# Designing a minibinder for a YvlB N-terminal domain protein

A methionine on a short helix marks this site on the YvlB N-terminal domain-containing protein from Oceanobacillus, flanked by a strand and a proline-containing loop. An 86-residue minibinder faces it with helices 1 and 4. All structures and binding outcomes here are computed predictions, not assay measurements.

Target sequence: MREDIRKIIESVKQGNLDVDEASQLIEALKTEPKSNNTADYLKKSLRIDIESATREDVHVKIPIKMVKTMLKLGSNLMDKIPASVHYSSEIDMNVVIHAIDNEIEGTIIEVDSNKGDVIVISIK

Starting binder: SPDRAEYLEFIYEALREASRSPRGASLARRYLRRLREAEGDGAERLRAIGEEMKREAERAFRSRADNTVYVYFRLAFGALEPAINQ

In silico complex, binder last:
């Protein structure tokens, strides 16, 4: 449990904060994950999962810290990722770059290709 | 803008990630050593090592043995040409 949430709960138990105020503060802390989660976000990984009947399956995990370094280096390193190599007509990696710039997590791209392949790109 | 040292550090980090794969550990350590020894050598030596890493990535992909070697060797050789040109 987050230490700041624990302190709020303890204040309610001690009678120093009412339940409605505590609930409001806890909701505000839940909606701050971007400002408090930058270090936690860097520990997440970009995950690329491709299930194909006709090609090789792909299951790749790249630390977000490394992906951000790839973007800084700017040498088309994002183009070396299997989704870019094999599915460039179905997948726009700029969506992934946008998600990383905004510290978005979860499923970023989920696409069924016109050949029956399933591509899932996520950050978790 | 990125300099040669920044590209090389990324390449070494990519090879360290590849070394976490049981099948890729000795291979990644071998290429990490070869690149460190070749840092002072000319561009042709570095490009030759990069072409070897490209072939290792393709072999890993075809064998279906380990996407980790495939991905990280591709990232490593992809950063070598920019590193040389700094």
């Amino acid at each position: 449990m987050r230490e700041d949430i624990r302190k709020i709960i303890e204040s309610v138990k001690q009678g120093n904060l009412d339940v409605d105020e505590a609930s409001q503060l806890i909701e505000a802390l839940k909606t701050e994950p971007k400002s408090n989660n930058t270090a936690d976000y860097l520990k997440k990984s970009l995950r690329i999962d491709i299930e194909s009947a006709t090609r090789e399956d792909v299951h790749v995990k790249i630390p977000i810290k490394m992906v951000k370094t790839m973007l800084k280096l700017g040498s088309n390193l994002m183009d070396k990722i299997p989704a870019s190599v094999h599915y460039s007509s179905e997948i726009d990696m700029n969506v992934v770059i946008h998600a990383i710039d905004n510290e978005i997590e979860g499923t970023i791209i989920e696409v069924d290709s016109n050949k029956g392949d399933v591509i899932v790109i996520s950050i978790k | 803008s990125p300099d040669r040292a920044e590209y090389l550090e990324f390449i070494y980090e990519a090879l360290r990630e590849a070394s976490r794969s049981p099948r890729g550990a000795s291979l990644a350590r071998r290429y990490l050593r070869r690149l460190r020894e070749a840092e002072g050598d000319g561009a042709e030596r570095l490009r030759a090592i990069g072409e070897e890493m490209k072939r290792e990535a393709e072999r890993a992909f075809r064998s279906r043995a380990d996407n980790t070697v495939y991905v990280y060797f591709r990232l490593a050789f992809g950063a070598l040409e920019p590193a040389i040109n700094q």

Each variant puts substitutions into the current lead, initially the starting binder, and is compared with it.

## E6Y+Y7M+R74Y+G78W

Problem: Is E6Y+Y7M+R74Y+G78W predicted to compromise binding?

Solution: Yes, severely. In helix 1, Tyr6 trades a salt bridge with target Lys72 for contact with Lys65, and Met7 loses tyrosine's hold on target Leu73. In helix 4, Tyr74 gives up a hydrogen bond to target Lys80's backbone for packing on Pro82, while Trp78 meets target Leu73 and Lys80. The binder shifts, perhaps to accommodate tryptophan, and sheds other contacts.

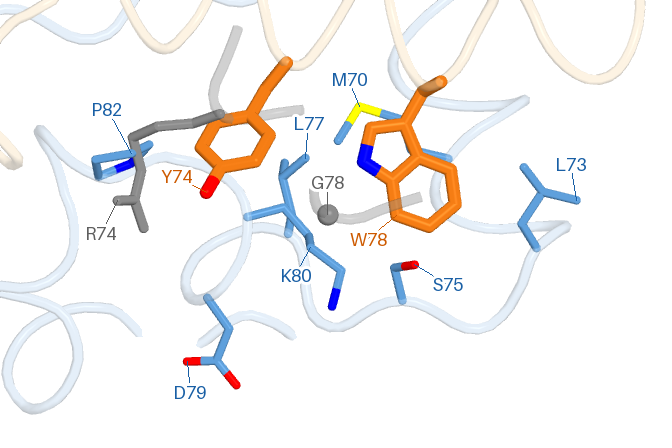
R74Y+G78W near target Leu73, Lys80 and Pro82, with old side chains gray, new ones orange and target residues blue. Each close-up shows one of several predicted models, with close polar atoms joined by dashes; the text goes by what most predictions agree on, which may be fewer bonds.

## E17K+Y72E+R74E

Problem: Is the E17K+Y72E+R74E variant predicted to bind more tightly than the current lead?

Solution: No; predicted binding is far weaker, with no reliable placement. In the lead, Glu17 touches target Pro63, Tyr72 covers target Met66 and hydrogen-bonds to Lys61's backbone, and Arg74 engages target Lys80. Replacing Tyr72's ring with a charge plausibly suits the oily methionine poorly.

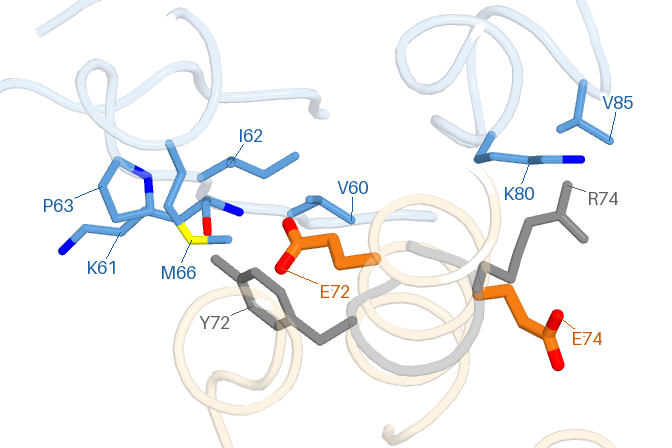
Y72E+R74E overlaid on the lead's pose, near target Lys61, Met66 and Lys80.

## E17Y+N67Q+R74L

Problem: Does E17Y+N67Q+R74L help or harm predicted binding?

Solution: It helps, and this variant becomes the current lead. Tyr17 covers target Met66 as well as Pro63. Gln67, longer than asparagine, keeps the hydrogen bond to target His59's backbone and also reaches Asp57's. Leu74 exchanges target Lys80 for nonpolar Pro82. Binder Thr68 additionally bonds to target Lys61's backbone. Better nonpolar cover and strand pairing may both contribute.

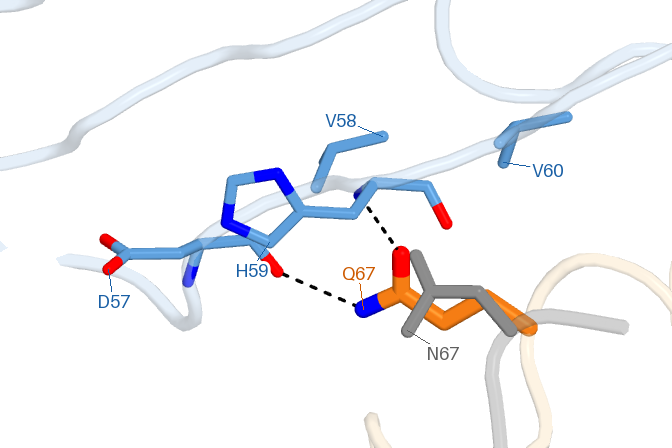
N67Q beside target Asp57, Val58 and His59.

## Y7A+E13L+L75P

Problem: Is the Y7A+E13L+L75P variant predicted to lose affinity?

Solution: Yes, heavily, and its position becomes uncertain. Alanine removes the Tyr7 ring that rests on target Leu73 and Ser75, while Glu13 only grazes target Met66 in the lead. Proline replaces Leu75, which lies against target Met70 and Leu77, and probably distorts helix 4, since it cannot donate a backbone hydrogen bond.

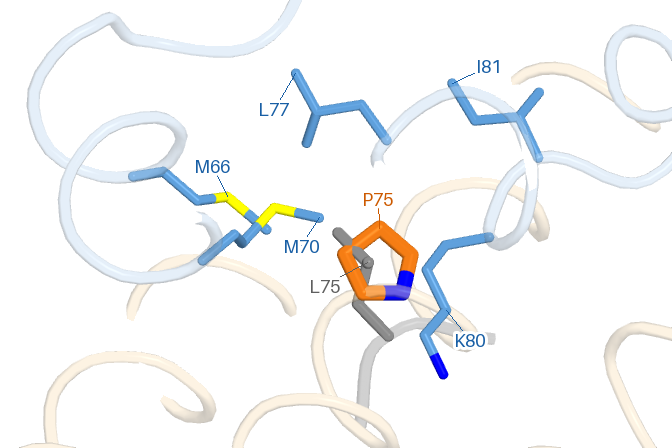
L75P near target Met66, Met70 and Leu77.

## E6G+Y17K

Problem: Is the predicted effect of E6G+Y17K beneficial, detrimental or neutral?

Solution: Strongly detrimental, leaving no dependable model of the complex. Glycine removes Glu6's salt bridge with target Lys72 and may loosen helix 1. Lysine replaces the Tyr17 ring over target Pro63 and Met66, potentially bringing a positive charge near target Lys65.

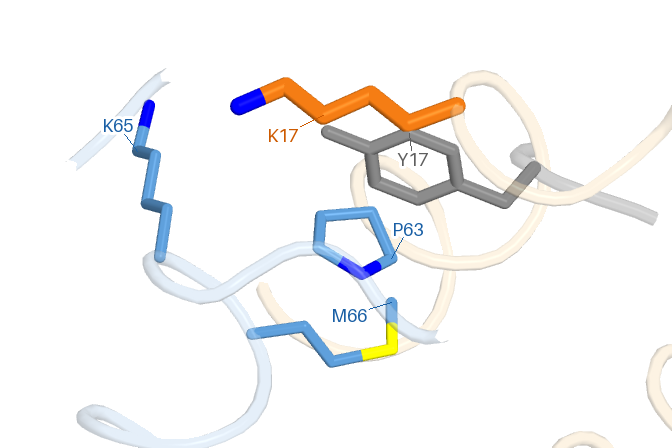
Y17K overlaid on the lead's pose, near target Pro63, Lys65 and Met66.

## E13N+A14V

Problem: How does E13N+A14V look for predicted binding?

Solution: Very poor; no convincing pose emerges. Binder Glu13 and Ala14 only brush target Met66, so lost contacts hardly explain this. Asparagine and valine both favor helices less than the residues they replace, which may unsettle helix 1.

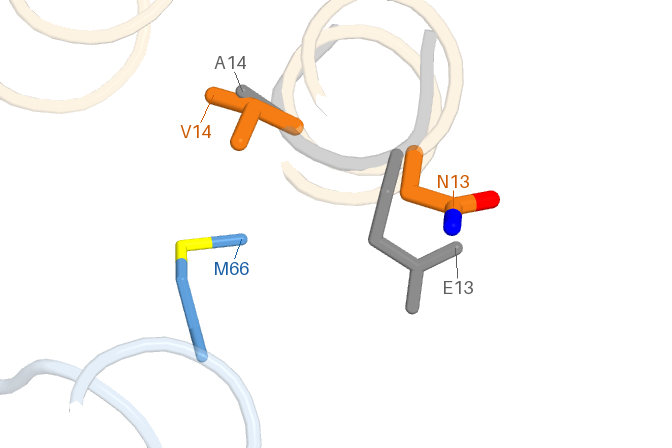
E13N+A14V overlaid on the lead's pose, beside target Met66.

## E13M+V71T

Problem: Is E13M+V71T predicted to compromise binding?

Solution: No, it is an improvement and becomes the current lead. Where glutamate only skims target Met66, flexible, nonpolar Met13 settles against target Lys65, Met66 and Thr69. Thr71, similar in shape to valine, keeps target Val60 and trades Ile62 for Pro82. Binder Tyr7 loses its hydrogen bond to target Leu73. Methionine's packing is a plausible source of the gain, though neither substitution is tested alone.

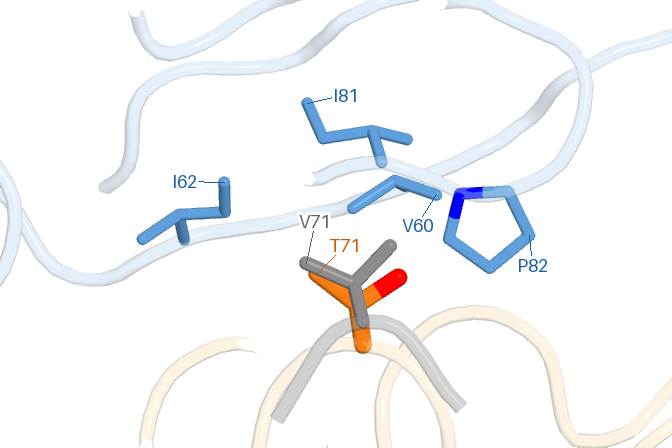
V71T among target Val60, Ile62 and Pro82.

## F10I+T68R

Problem: Is the F10I+T68R variant predicted to bind more tightly?

Solution: No; predicted binding is much weaker, and the binder cannot be placed with confidence. Phe10 spans target Met66, Thr69, Met70 and Leu73, a surface that isoleucine, branched near the backbone, may fit poorly. Arginine replaces Thr68, which hydrogen-bonds to target Lys61's backbone, and could crowd or repel that lysine.

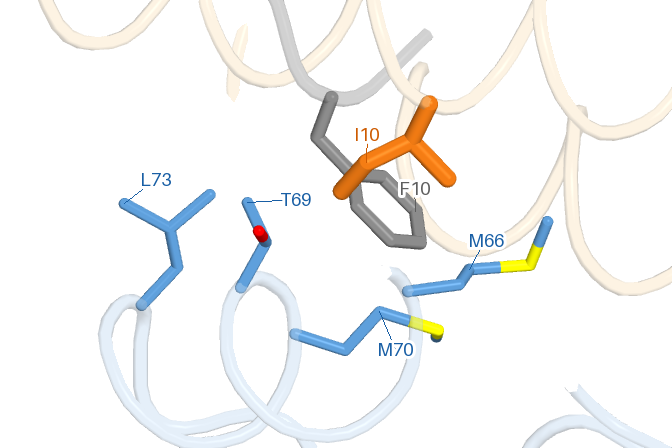
F10I facing target Met66, Thr69, Met70 and Leu73.

## E6K+R64Y+T68I+Y70I

Problem: Does E6K+R64Y+T68I+Y70I help or harm predicted binding?

Solution: It harms it greatly, and no trustworthy pose remains. In the lead, Glu6 grazes target Leu73, Arg64 touches target Glu56, and Tyr70 has no lasting partner. Isoleucine lacks the hydroxyl with which Thr68 can bond to target Lys61's backbone, a possible cause alongside the charge changes.

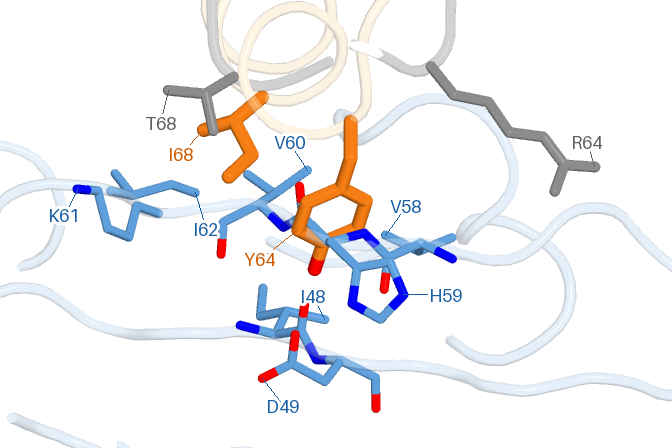
R64Y+T68I overlaid on the lead's pose, near target Val58, His59 and Lys61.

## E6S+M13Q+Y72E+L74I

Problem: Is the E6S+M13Q+Y72E+L74I variant predicted to lose affinity?

Solution: Yes, a great deal, with no reliable docking. Glu6 has little contact to lose, and isoleucine keeps position 74, facing target Pro82, nonpolar. However, binder Met13 and Tyr72 both cover target Met66, and their polar replacements probably serve it badly. Both variants carrying Glu72 fare poorly, though always with other substitutions.

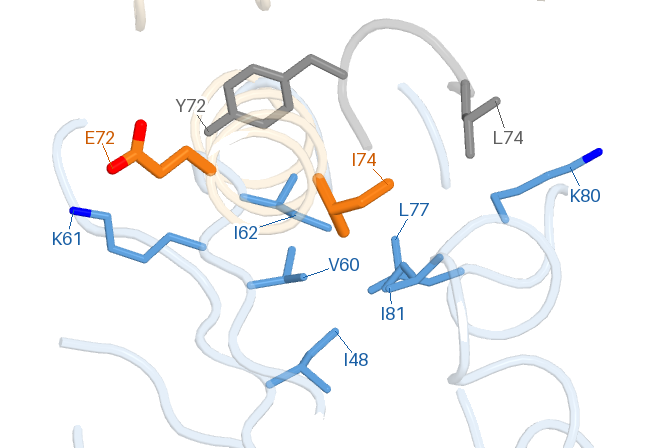
Y72E+L74I overlaid on the lead's pose, near target Lys61, Ile62 and Lys80.

## F10L+A14L+Y72I+L75G

Problem: Is the predicted effect of F10L+A14L+Y72I+L75G beneficial, detrimental or neutral?

Solution: Strongly detrimental. Leu10 keeps target Thr69, Met70 and Leu73 but misses Met66, which Leu14 touches as alanine does. Ile72 loses tyrosine's hydrogen bond to target Lys61 and its packing on Pro63 and Met66. Gly75, lacking a side chain, leaves target Met66 and scarcely reaches Met70 or Lys80. Helix 4 appears to lose much of its grip.

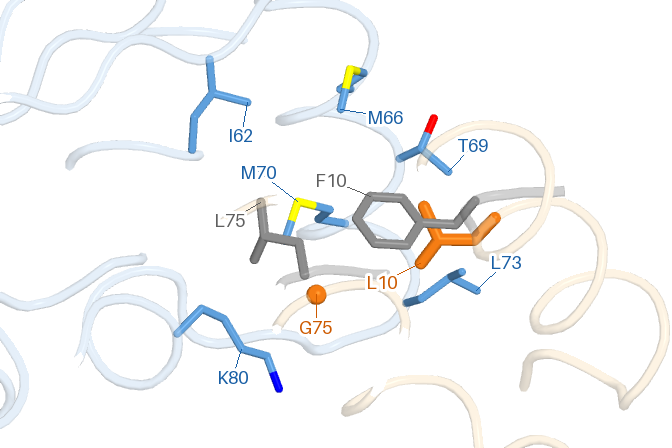
F10L+L75G around target Met66, Met70 and Leu73.

## F10L+L75I+E81R

Problem: How does F10L+L75I+E81R look for predicted binding?

Solution: Poor; it deteriorates. Leu10 again misses target Met66, while Ile75 retains leucine's partners, target Met66, Met70 and Lys80. Position 81 in helix 4 makes no steady contact with either charge. The pose moves, separating binder Pro2 from target Leu73 and binder Gln67 from target Val58, but the contacts do not reveal why.

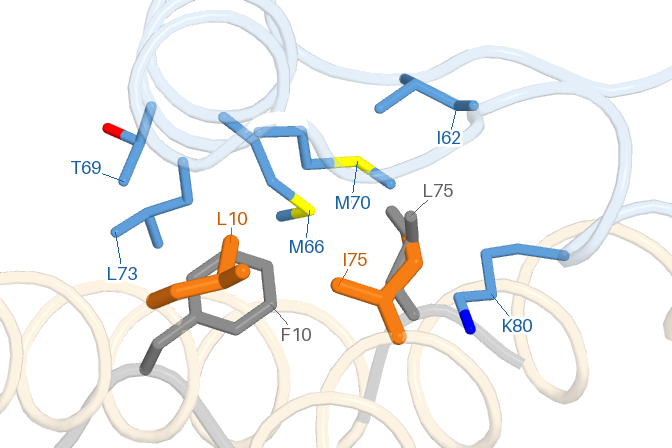
F10L+L75I near target Met66, Met70 and Leu73, with the old binder overlaid on the new pose.

## A14F+R64Y

Problem: Is A14F+R64Y predicted to compromise binding?

Solution: Yes, severely. Phe14 extends beyond alanine's partner, target Met66, to Thr69, Met70 and Leu73, but binder Phe10 loses both methionines. The rings seem to compete for the same surface. Tyr64 keeps target Glu56 and adds Pro82, yet lacks arginine's charge beside that acidic residue.

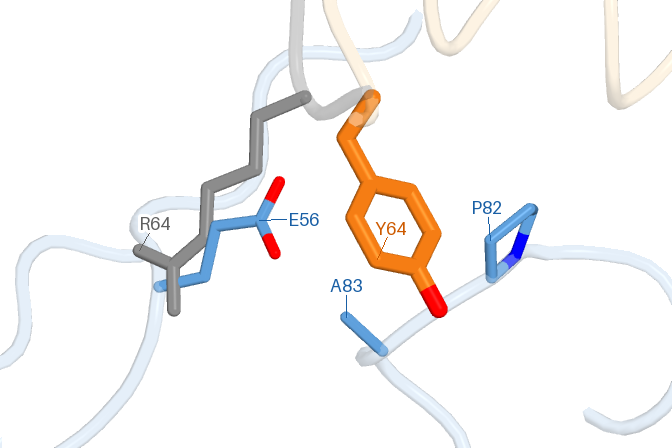
R64Y near target Glu56 and Pro82, with the old binder overlaid on the new pose.

## Y17E+Q67E+T71P

Problem: Is the Y17E+Q67E+T71P variant predicted to bind more tightly?

Solution: No; predicted binding is far weaker. Glu17 keeps target Pro63 but uncovers Met66. Glu67 still bonds to target His59's backbone, but loses Asp57 and places a like charge near target Glu56. Pro71 barely reaches target Val60 and may kink helix 4, where Thr68 loses its bond to target Lys61.

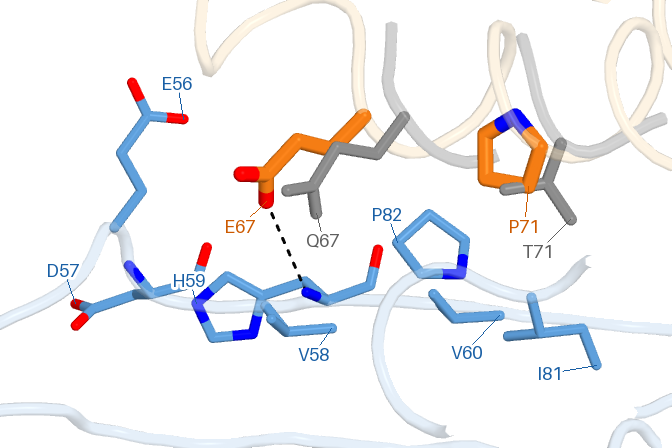
Q67E+T71P beside target Glu56, Asp57, His59 and Val60.

## D3S+L8F+F10L+L75I

Problem: Does D3S+L8F+F10L+L75I help or harm predicted binding?

Solution: It helps, and this variant becomes the current lead. Leu10 holds target Thr69, Met70 and Leu73 without Met66, Ile75 preserves leucine's contacts, and binder Thr71 gains target Ile62. Positions 3, in the opening loop, and 8, in helix 1, have no steady target partner before or after. Since F10L+L75I fares worse alongside E81R, the accompanying substitutions appear to matter in ways the contacts do not explain.

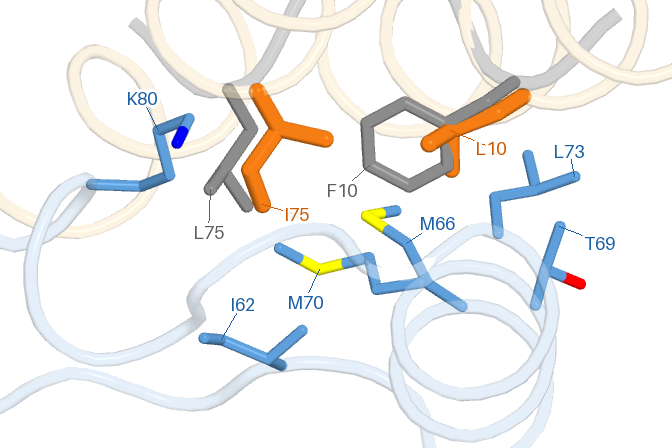
F10L+L75I facing target Ile62, Met66, Met70 and Leu73.

## P2L+T68R+T71F

Problem: Is the P2L+T68R+T71F variant predicted to lose affinity?

Solution: Yes, substantially, and no credible pose is found. Leucine replaces the loop's Pro2, which touches target Leu73. Arginine again displaces Thr68 beside target Lys61, and phenylalanine may be too bulky where Thr71 fits against target Val60 and Ile62.

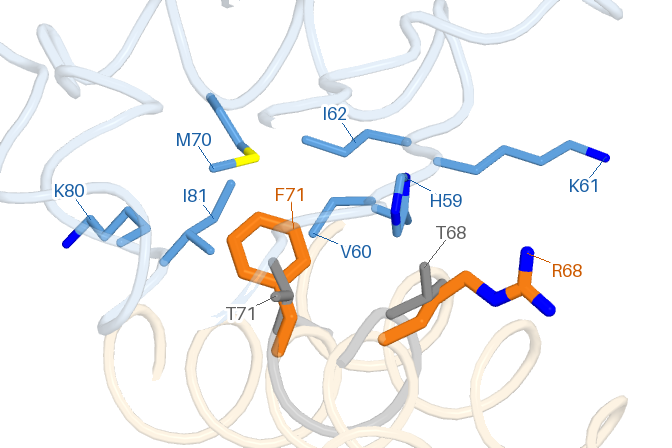
T71F+T68R near target Val60, Lys61 and Ile62.

## The resulting design

The best design carries D3S+L8F+F10L+E13M+E17Y+N67Q+V71T+R74L+L75I. It is predicted to bind far better than the starting binder, with a confidently modelled interface.

Final binder: SPSRAEYFELIYMALRYASRSPRGASLARRYLRRLREAEGDGAERLRAIGEEMKREAERAFRSRADQTVYTYFLIAFGALEPAINQ

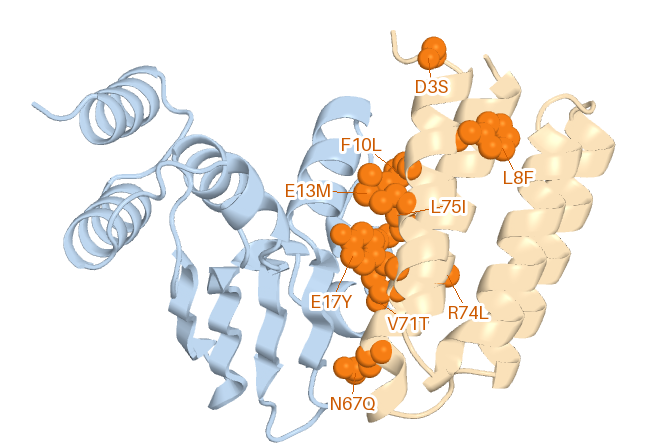
The final complex, with the target pale blue, the binder pale orange and side chains that differ from the start as orange spheres.

## What this target wants

The predictions favor nonpolar cover around target Met66 and Met70: methionine at binder position 13, a small alanine at 14, tyrosines at 17 and 72, and leucine or isoleucine at 75. Leucine or phenylalanine at 10 reaches target Leu73, alongside binder Pro2 and Tyr7, and leucine at 74 suits target Pro82.

Along the target's strand, they favor backbone hydrogen bonds from binder Gln67, Thr68 and Tyr72, with a compact threonine or valine at 71. At the edges, binder Glu6 pairs with target Lys72, and binder Arg64 with target Asp57.

The predictions disfavor proline or glycine at helical contact positions, larger residues at 14, an aromatic ring at 71, lysine at 17, glutamate at 67 or 72, and replacing Thr68. Because substitutions always come in groups, each preference remains an inference.